# Designing a minibinder against a MobA-like NTP transferase domain

The target was a bacterial protein containing a MobA-like NTP transferase domain, and the binder was an 82-residue minibinder.

Target sequence: MNKIVGLLLAAGSARRFGGNKLLQRLPDGELIIAASARTLATSTDRCIALIRPDQPQLRHTLTNLGIECIEVIHADEGMGVTLASGVQATHEAAGWLVALGDMPCIKPDTVRAVAKAIRLGADIAAPFHEGQRGHPVGFAARWGEALSVLTGDTGARNILREQANAIVRVPVNDSGCLLDIDTPADLQALSSTQGFA

Starting binder sequence: MINWTEEQKGQIYRIIMRYIKQPLEVNFLAQVIDFLASNPGASADEILDLLREKARKYRYDVSDEDLRKLARDLWEFLVANN

In silico complex, binder last:
């Protein structure tokens, strides 16, 4: 049985967060990228992180977790190039789950449920929490050709928009599938609302 | 008791998508796949009865005419792959 591959998109540039936000710590002390990677890696058959070149601390963190890394030379050309690089490296996959490095609060059960929907035959599947589509988004192997040629920042969003009626809905009780961490206030909110208490 | 391959499950999904133009709930897809697996001798009418029940349960906006066509296409798939 071919593997469902988790692709962790972690090649974005740090813009106004004061450095690489993926190396900021959650209230429990774990790095944002480490939490995101651990959930994806433990919930898929294979996990590959897609990072920019010259990110030694990020690479070190990921390799210490046993996560395979691919350096995306042209990551600045857009998220489509990053995703395409991961798909190109894994042509044999049964499907891909596409996850963002800045979403550390997704539950493993959410990731597994999306992977199960792909194995059930869905061409595209996504978690839905309170009616909103979340992450990760799953793509079956037949999407490999289209994904492998993505460019720019909007390519994956264009597929999802054009294929909105084809997305199999995976209901989950997981607000983390909607939550990206962008600001220090986002981190502070986690201290007051998560199961840390 | 058919053990569908992943490719065959994808074919069933795409047959359904010819007629149901709304996002499928994962449990609806599972129930159709499981019914066909558990009933290799099902008639088109038996498949249609399942589809009428489930389309109502999940509130899909699909005509009875289209459900009949879907049932026939799923029956043809079942016969061809059984």
């Amino acid at each position: 049985m071919n593997k469902i591959v988790g692709l962790l998109l972690a090649a974005g540039s740090a813009r106004r967060f004061g450095g690489n936000k993926l190396l900021q710590r959650l209230p429990d002390g774990e790095l944002i990228i480490a939490a995101s990677a651990r959930t994806l890696a433990t919930s898929t058959d294979r996990c590959i992180a897609l990072i920019r070149p010259d990110q030694p601390q990020l690479r070190h963190t990921l390799t210490n977790l046993g996560i395979e890394c691919i350096e995306v030379i042209h990551a600045d050309e857009g998220m489509g190039v990053t995703l395409a690089s991961g798909v190109q490296a894994t042509h044999e996959a049964a499907g891909w789950l596409v996850a963002l490095g800045d979403m550390p609060c997704i539950k493993p059960d959410t990731v597994r449920a999306v992977a199960k929907a792909i194995r059930l035959g869905a061409d595209i599947a996504a978690p839905f929490h309170e009616g909103q589509r979340g992450h990760p988004v799953g793509f079956a192997a037949r999407w490999g050709e289209a994904l492998s040629v993505l460019t720019g920042d909007t390519g994956a969003r264009n597929i999802l928009r054009e294929q909105a009626n084809a997305i199999v809905r995976v209901p989950v009780n997981d607000s983390g599938c909607l939550l990206d961490i962008d600001t220090p206030a986002d981190l502070q909110a986690l201290s007051s609302t998560q199961g840390f208490a | 008791m058919i053990n569908w391959t992943e490719e065959q499950k994808g074919q069933i999904y795409r047959i359904i998508m010819r007629y149901i133009k709304q996002p499928l709930e994962v449990n609806f897809l599972a129930q159709v796949i499981d019914f066909l697996a558990s009933n290799p001798g099902a008639s088109a009418d038996e498949i249609l009865d399942l589809l009428r029940e489930k389309a109502r349960k999940y509130r899909y906006d699909v005509s009875d005419e289209d459900l009949r066509k879907l049932a026939r296409d799923l029956w043809e798939f079942l016969v061809a792959n059984n």

The site on the target combined a helix and loop spanning Ala117 to Asp123 with a helix-to-strand stretch from Ala164 to Pro171. The binder met it with its first two helices and the loop between them.

All structures and binding outcomes here were computed, and none was measured in an experiment. Each round was compared with the parent sequence, the best design up to that point.

## Round 1: Arg14Phe, Pro23Glu and Glu25Ser

These substitutions likely disfavored complex formation by a wide margin, and the parent was kept. The binder's Arg14, in the first helix, had formed a salt bridge with target Asp123. In the loop, Pro23 had rested against target Asn165 and Arg169, and Glu25 had paired with Arg169. Neither salt bridge could survive the substitutions, but the variant could not be placed reliably, and no single cause was isolated.

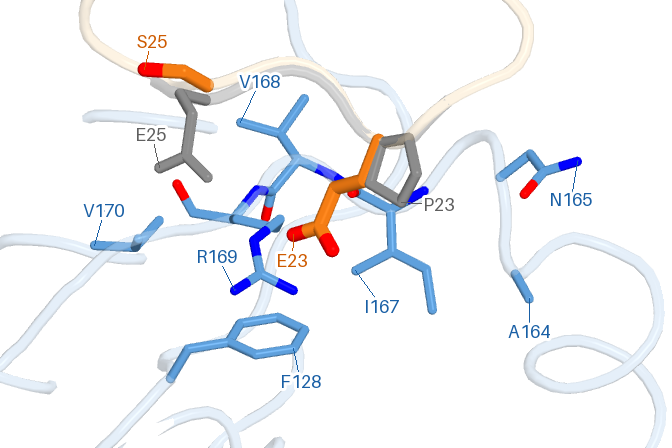
Pro23Glu and Glu25Ser overlaid on the parent's pose near target Asn165 and Arg169, with old side chains gray, new ones orange and target residues blue. Only one of the repeated predictions is pictured each time, with dashes for its possible hydrogen bonds; the discussion ignores those that don't recur across predictions.

## Round 2: Glu25Asp

Glu25Asp produced tighter predicted binding and entered the parent sequence. The shorter acidic side chain gave up the salt bridge to target Arg169 and lay against target Pro171 instead. That salt bridge was apparently dispensable, although the contacts did not explain why the exchange helped.

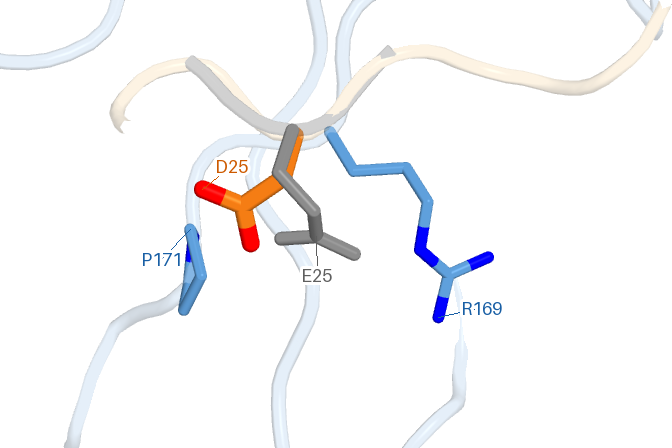
Glu25Asp with target Arg169 and Pro171.

## Round 3: Lys21Arg

Set against the parent, the Lys21Arg variant was about equal in modelled binding and was not adopted. Both versions of this loop residue hydrogen-bonded to target Asn165 through their backbone, which probably made the choice of basic side chain unimportant.

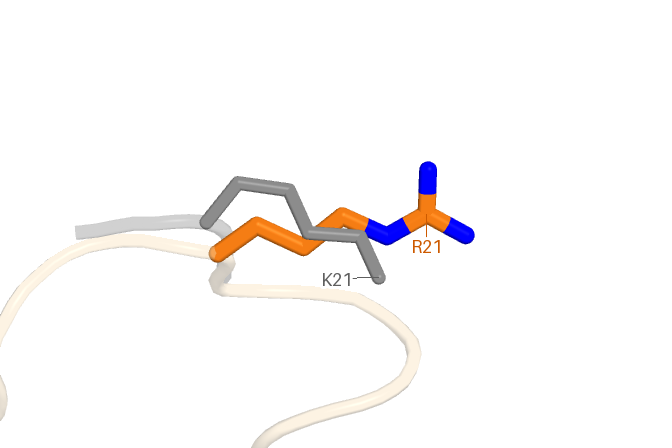
Lys21Arg, with no target residue near enough to be drawn.

## Round 4: Pro23Lys and Leu24Thr

This pair was expected to lower affinity sharply and was discarded. The binder's Pro23 had touched target Asn165 and Arg169, while Leu24 had made a main-chain hydrogen bond with Arg169. No dependable arrangement emerged for the variant. Lysine might have been repelled by Arg169, or either substitution might have reshaped the loop.

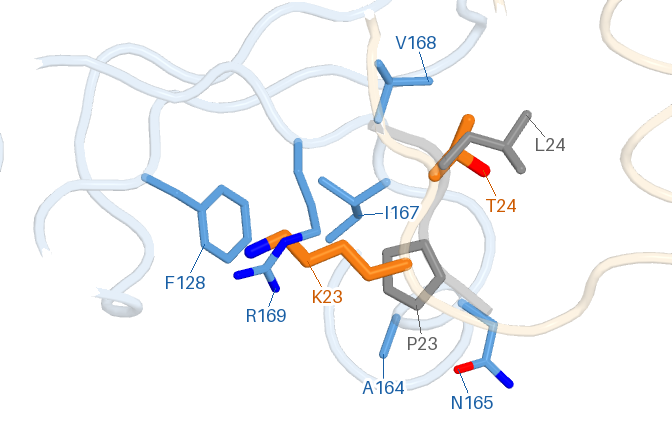
Pro23Lys and Leu24Thr overlaid on the parent's pose near target Asn165 and Arg169.

## Round 5: Lys9Pro and Met17Lys

Together, these first-helix substitutions likely favored complex formation, and both were carried forward. Pro9 kept the contact that Lys9 had made with target Leu120. Met17 had leaned on target Ala166, whereas Lys17 hydrogen-bonded to the backbone of target Asn165.

Lysine suits an exposed carbonyl, and proline can be tolerated near the start of a helix, but neither was tested alone. The gain came despite two losses: the salt bridge from binder Glu6 to target Arg119, and the contact of binder Ala30 with target Leu120.

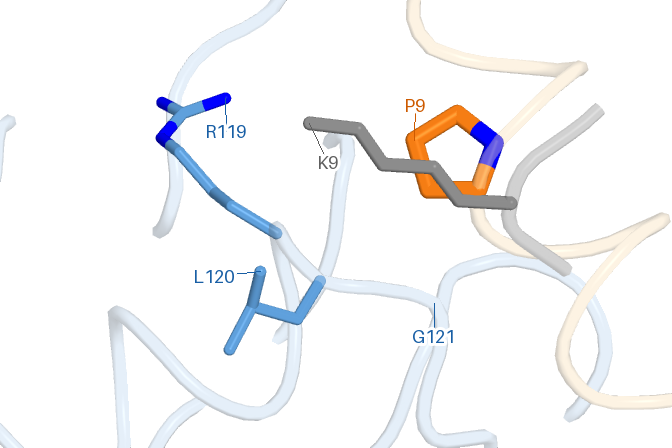
Lys9Pro with target Arg119, Leu120 and Gly121.

## Round 6: Glu6Lys, Asp25Asn and Asn27Met

The predicted result was much weaker binding, so the parent stood. The binder's Glu6, in the loop before the first helix, had only grazed target Asn2 and Ala94. Asp25 had lain against target Pro171, which Asn27 of the second helix just brushed. The variant's position was uncertain. Losing two negative charges and adding a positive one may have suited this arginine-bearing site poorly.

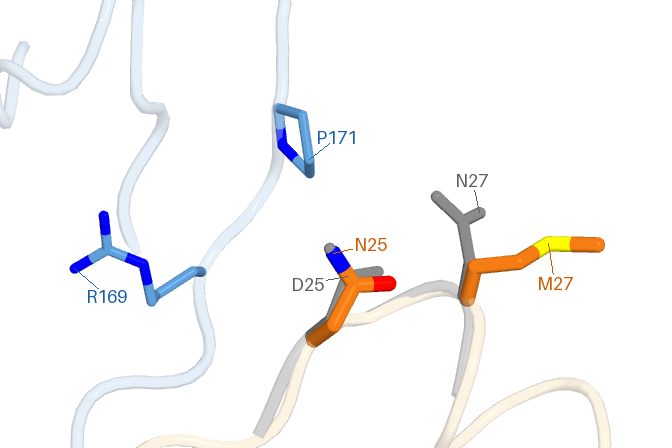
Asp25Asn and Asn27Met overlaid on the parent's pose beside target Arg169 and Pro171.

## Round 7: Pro9Val, Tyr13Glu and Ile33Phe

This variant proved far inferior to the parent in predicted binding and was dropped. The binder's Pro9 and Ile33, on neighboring helices, had both contacted target Leu120. Tyr13, in the first helix, had covered target Gly121, Ala122, Asp123 and Val168 and hydrogen-bonded to the Ala166 backbone.

No trustworthy complex was obtained. Replacing a broad aromatic ring with an acid near Asp123 was a plausible cause, though the other substitutions could have contributed.

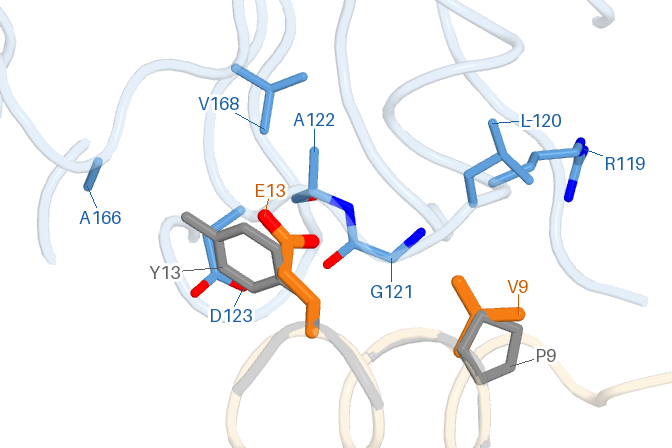
Tyr13Glu and Pro9Val overlaid on the parent's pose near target Leu120, Asp123 and Val168.

## Round 8: Pro23Leu

Pro23Leu was expected to reduce affinity greatly and was not retained. Leucine kept proline's contact with target Asn165 and reached Phe128 and Ile167, but lost Arg169. The new hydrophobic contacts evidently did not compensate, perhaps because a larger side chain fitted poorly where the binder's loop approached the target's backbone.

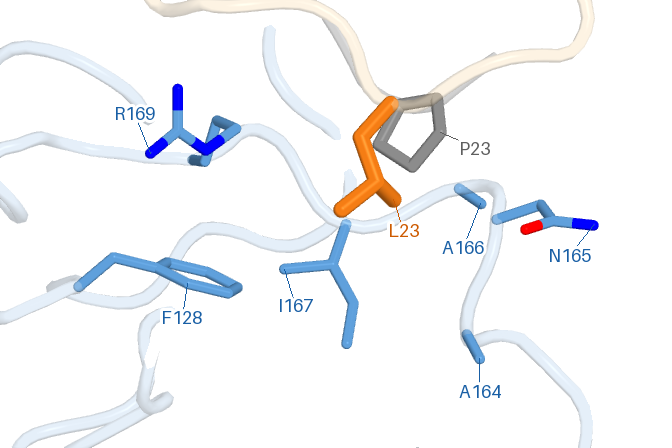
Pro23Leu with target Phe128, Asn165, Ile167 and Arg169.

## Round 9: Gly10Ala and Asp34Glu

These substitutions likely left complex formation about the same, and neither was kept. In the binder's first helix, alanine skimmed target Gly121 just as glycine had. Position 34, in the second helix, made no lasting contact with either acid. The salt bridge between binder Glu6 and target Arg119 returned without evident benefit.

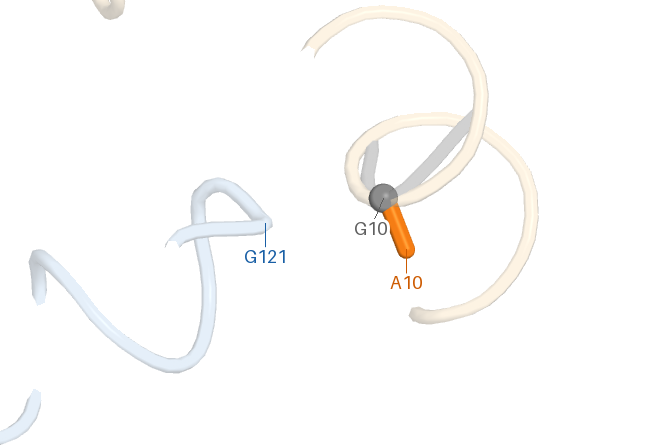
Gly10Ala beside target Gly121.

## Round 10: Gly10Ala and Leu50Phe

This pair produced essentially unaltered binding in the prediction, leaving the parent in place. Ala10 again made only glancing contact with target Gly121. Neither leucine nor phenylalanine at position 50, in the binder's third helix, engaged the target consistently.

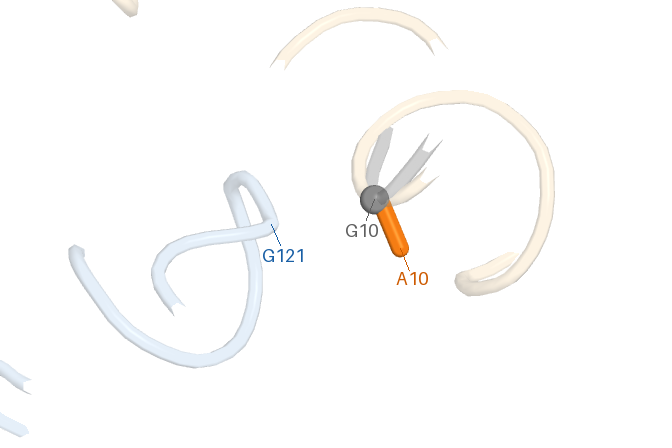
Gly10Ala with target Gly121.

## Round 11: Gly10Ala and Gln31Glu

Compared with the parent, this variant showed similar computed binding and was set aside. Position 10 remained marginal to target Gly121, and second-helix position 31 had no stable target partner before or after. Binder Glu6 again paired with target Arg119, suggesting that this bridge counted for little.

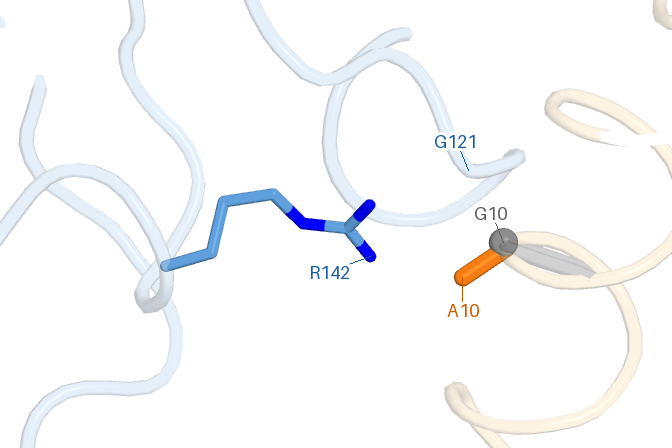
Gly10Ala with target Gly121 and Arg142.

## Round 12: Arg14Met, Pro23Leu and Asn27Ser

These substitutions were expected to lower affinity severely and were rejected. The binder's Arg14 had paired with target Asp123, Pro23 had met Asn165 and Arg169, and Asn27 had grazed Pro171. The variant had no reliable binding geometry. Since Pro23Leu alone had caused a large predicted loss, the round said little about the other two.

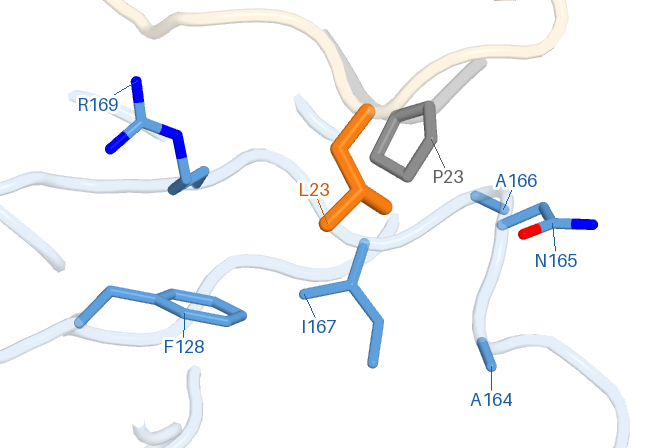
Pro23Leu among target Phe128, Asn165, Ile167 and Arg169.

## Round 13: Gly10Ala

On its own, Gly10Ala likely left complex formation unaffected, and the parent kept glycine. Alanine generally stabilizes helices better, but the added methyl group left the faint contact with target Gly121 as it was.

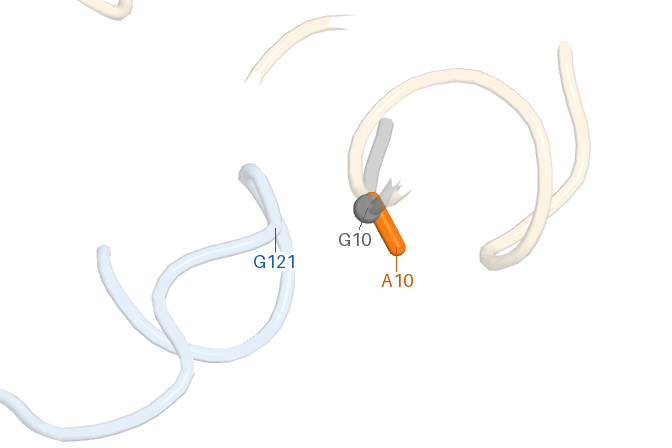
Gly10Ala next to target Gly121.

## Round 14: Glu6Thr, Arg14Leu and Leu24Tyr

The combination gave far weaker predicted binding and was not carried forward. The binder's Glu6 had been peripheral, Arg14 had paired with target Asp123 despite the like charge of nearby Arg142, and Leu24 had bonded to the Arg169 backbone. The variant's placement was unresolved. Every Arg14 replacement accompanied a large loss, consistent with a useful salt bridge, but none was tested alone.

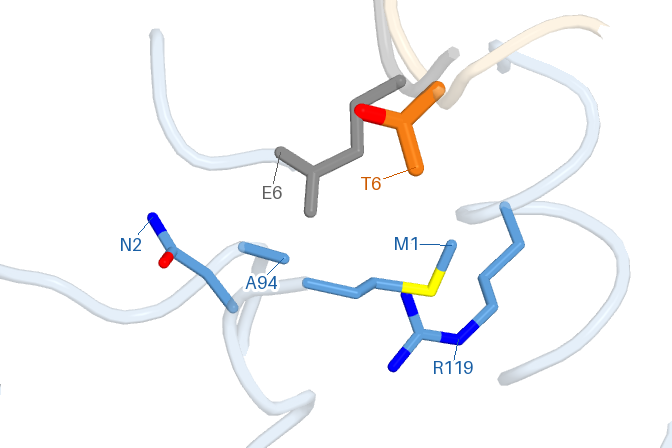
Glu6Thr overlaid on the parent's pose near target Met1, Asn2, Ala94 and Arg119.

## Round 15: Trp4Phe, Pro23Ser and Ala44Ser

This variant was superior to the parent in predicted binding, and all three substitutions were kept. Ser23 preserved proline's contacts with target Asn165 and Arg169. It also hydrogen-bonded to the backbones of Ala164, Asn165 and Ile167, including a bond from its own main chain to Asn165.

Serine is small and offers both a hydroxyl and the backbone NH that proline lacks, which could explain the gain. Binder positions 4, in the opening loop, and 44, in the third helix, had no persistent target contact before or after, but indirect contributions could not be excluded.

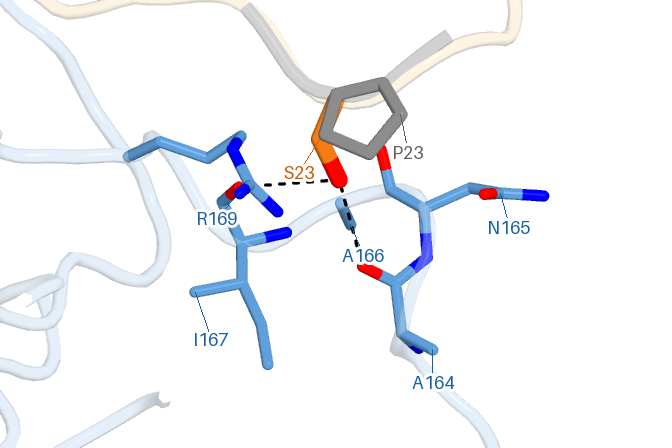
Pro23Ser with target Ala164, Asn165, Ile167 and Arg169.

## The resulting design

The best design overall carried Trp4Phe, Lys9Pro, Met17Lys, Pro23Ser, Glu25Asp and Ala44Ser. Its predicted binding was far better than that of the starting binder, and its interface was modelled with confidence.

Final binder sequence: MINFTEEQPGQIYRIIKRYIKQSLDVNFLAQVIDFLASNPGASSDEILDLLREKARKYRYDVSDEDLRKLARDLWEFLVANN

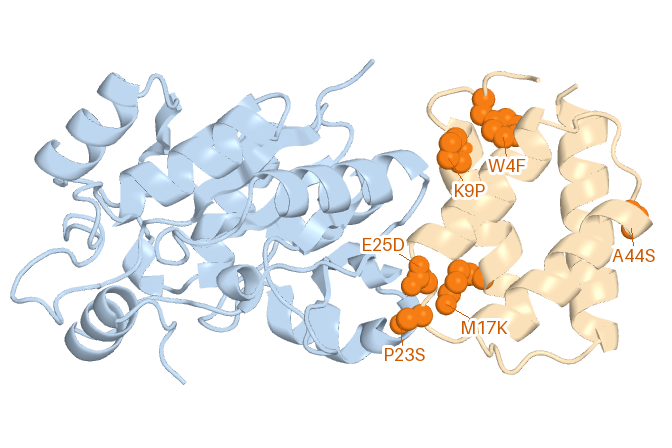
The whole final complex, with the target pale blue, the binder pale orange and side chains that differ from the start as orange spheres.

## What the predictions favored at this site

The favored binder surrounded target Leu120 with nonpolar Pro9, Leu29 and Ile33, and set Val26 against target Ala117, Val168 and Val170. Aromatic Tyr13 covered the target's Gly121 to Asp123 loop, and positively charged Arg14 paired with Asp123. These roles rested mainly on modelled contacts, since none of these positions was varied alone.

The target's exposed backbone appeared to call for hydrogen-bonding partners: binder Lys17 and a small, polar Ser23 around Asn165, and the main chain of Leu24 and Val26 along Arg169. At binder position 25, the shorter aspartate was preferred to glutamate.

The predictions argued most directly against leucine at position 23, and more tentatively against long charged side chains there, replacing Tyr13 or Arg14, or removing acidic residues at positions 6 and 25 together. The substitutions tried at binder positions 10, 21, 31, 34 and 50 offered no predicted advantage.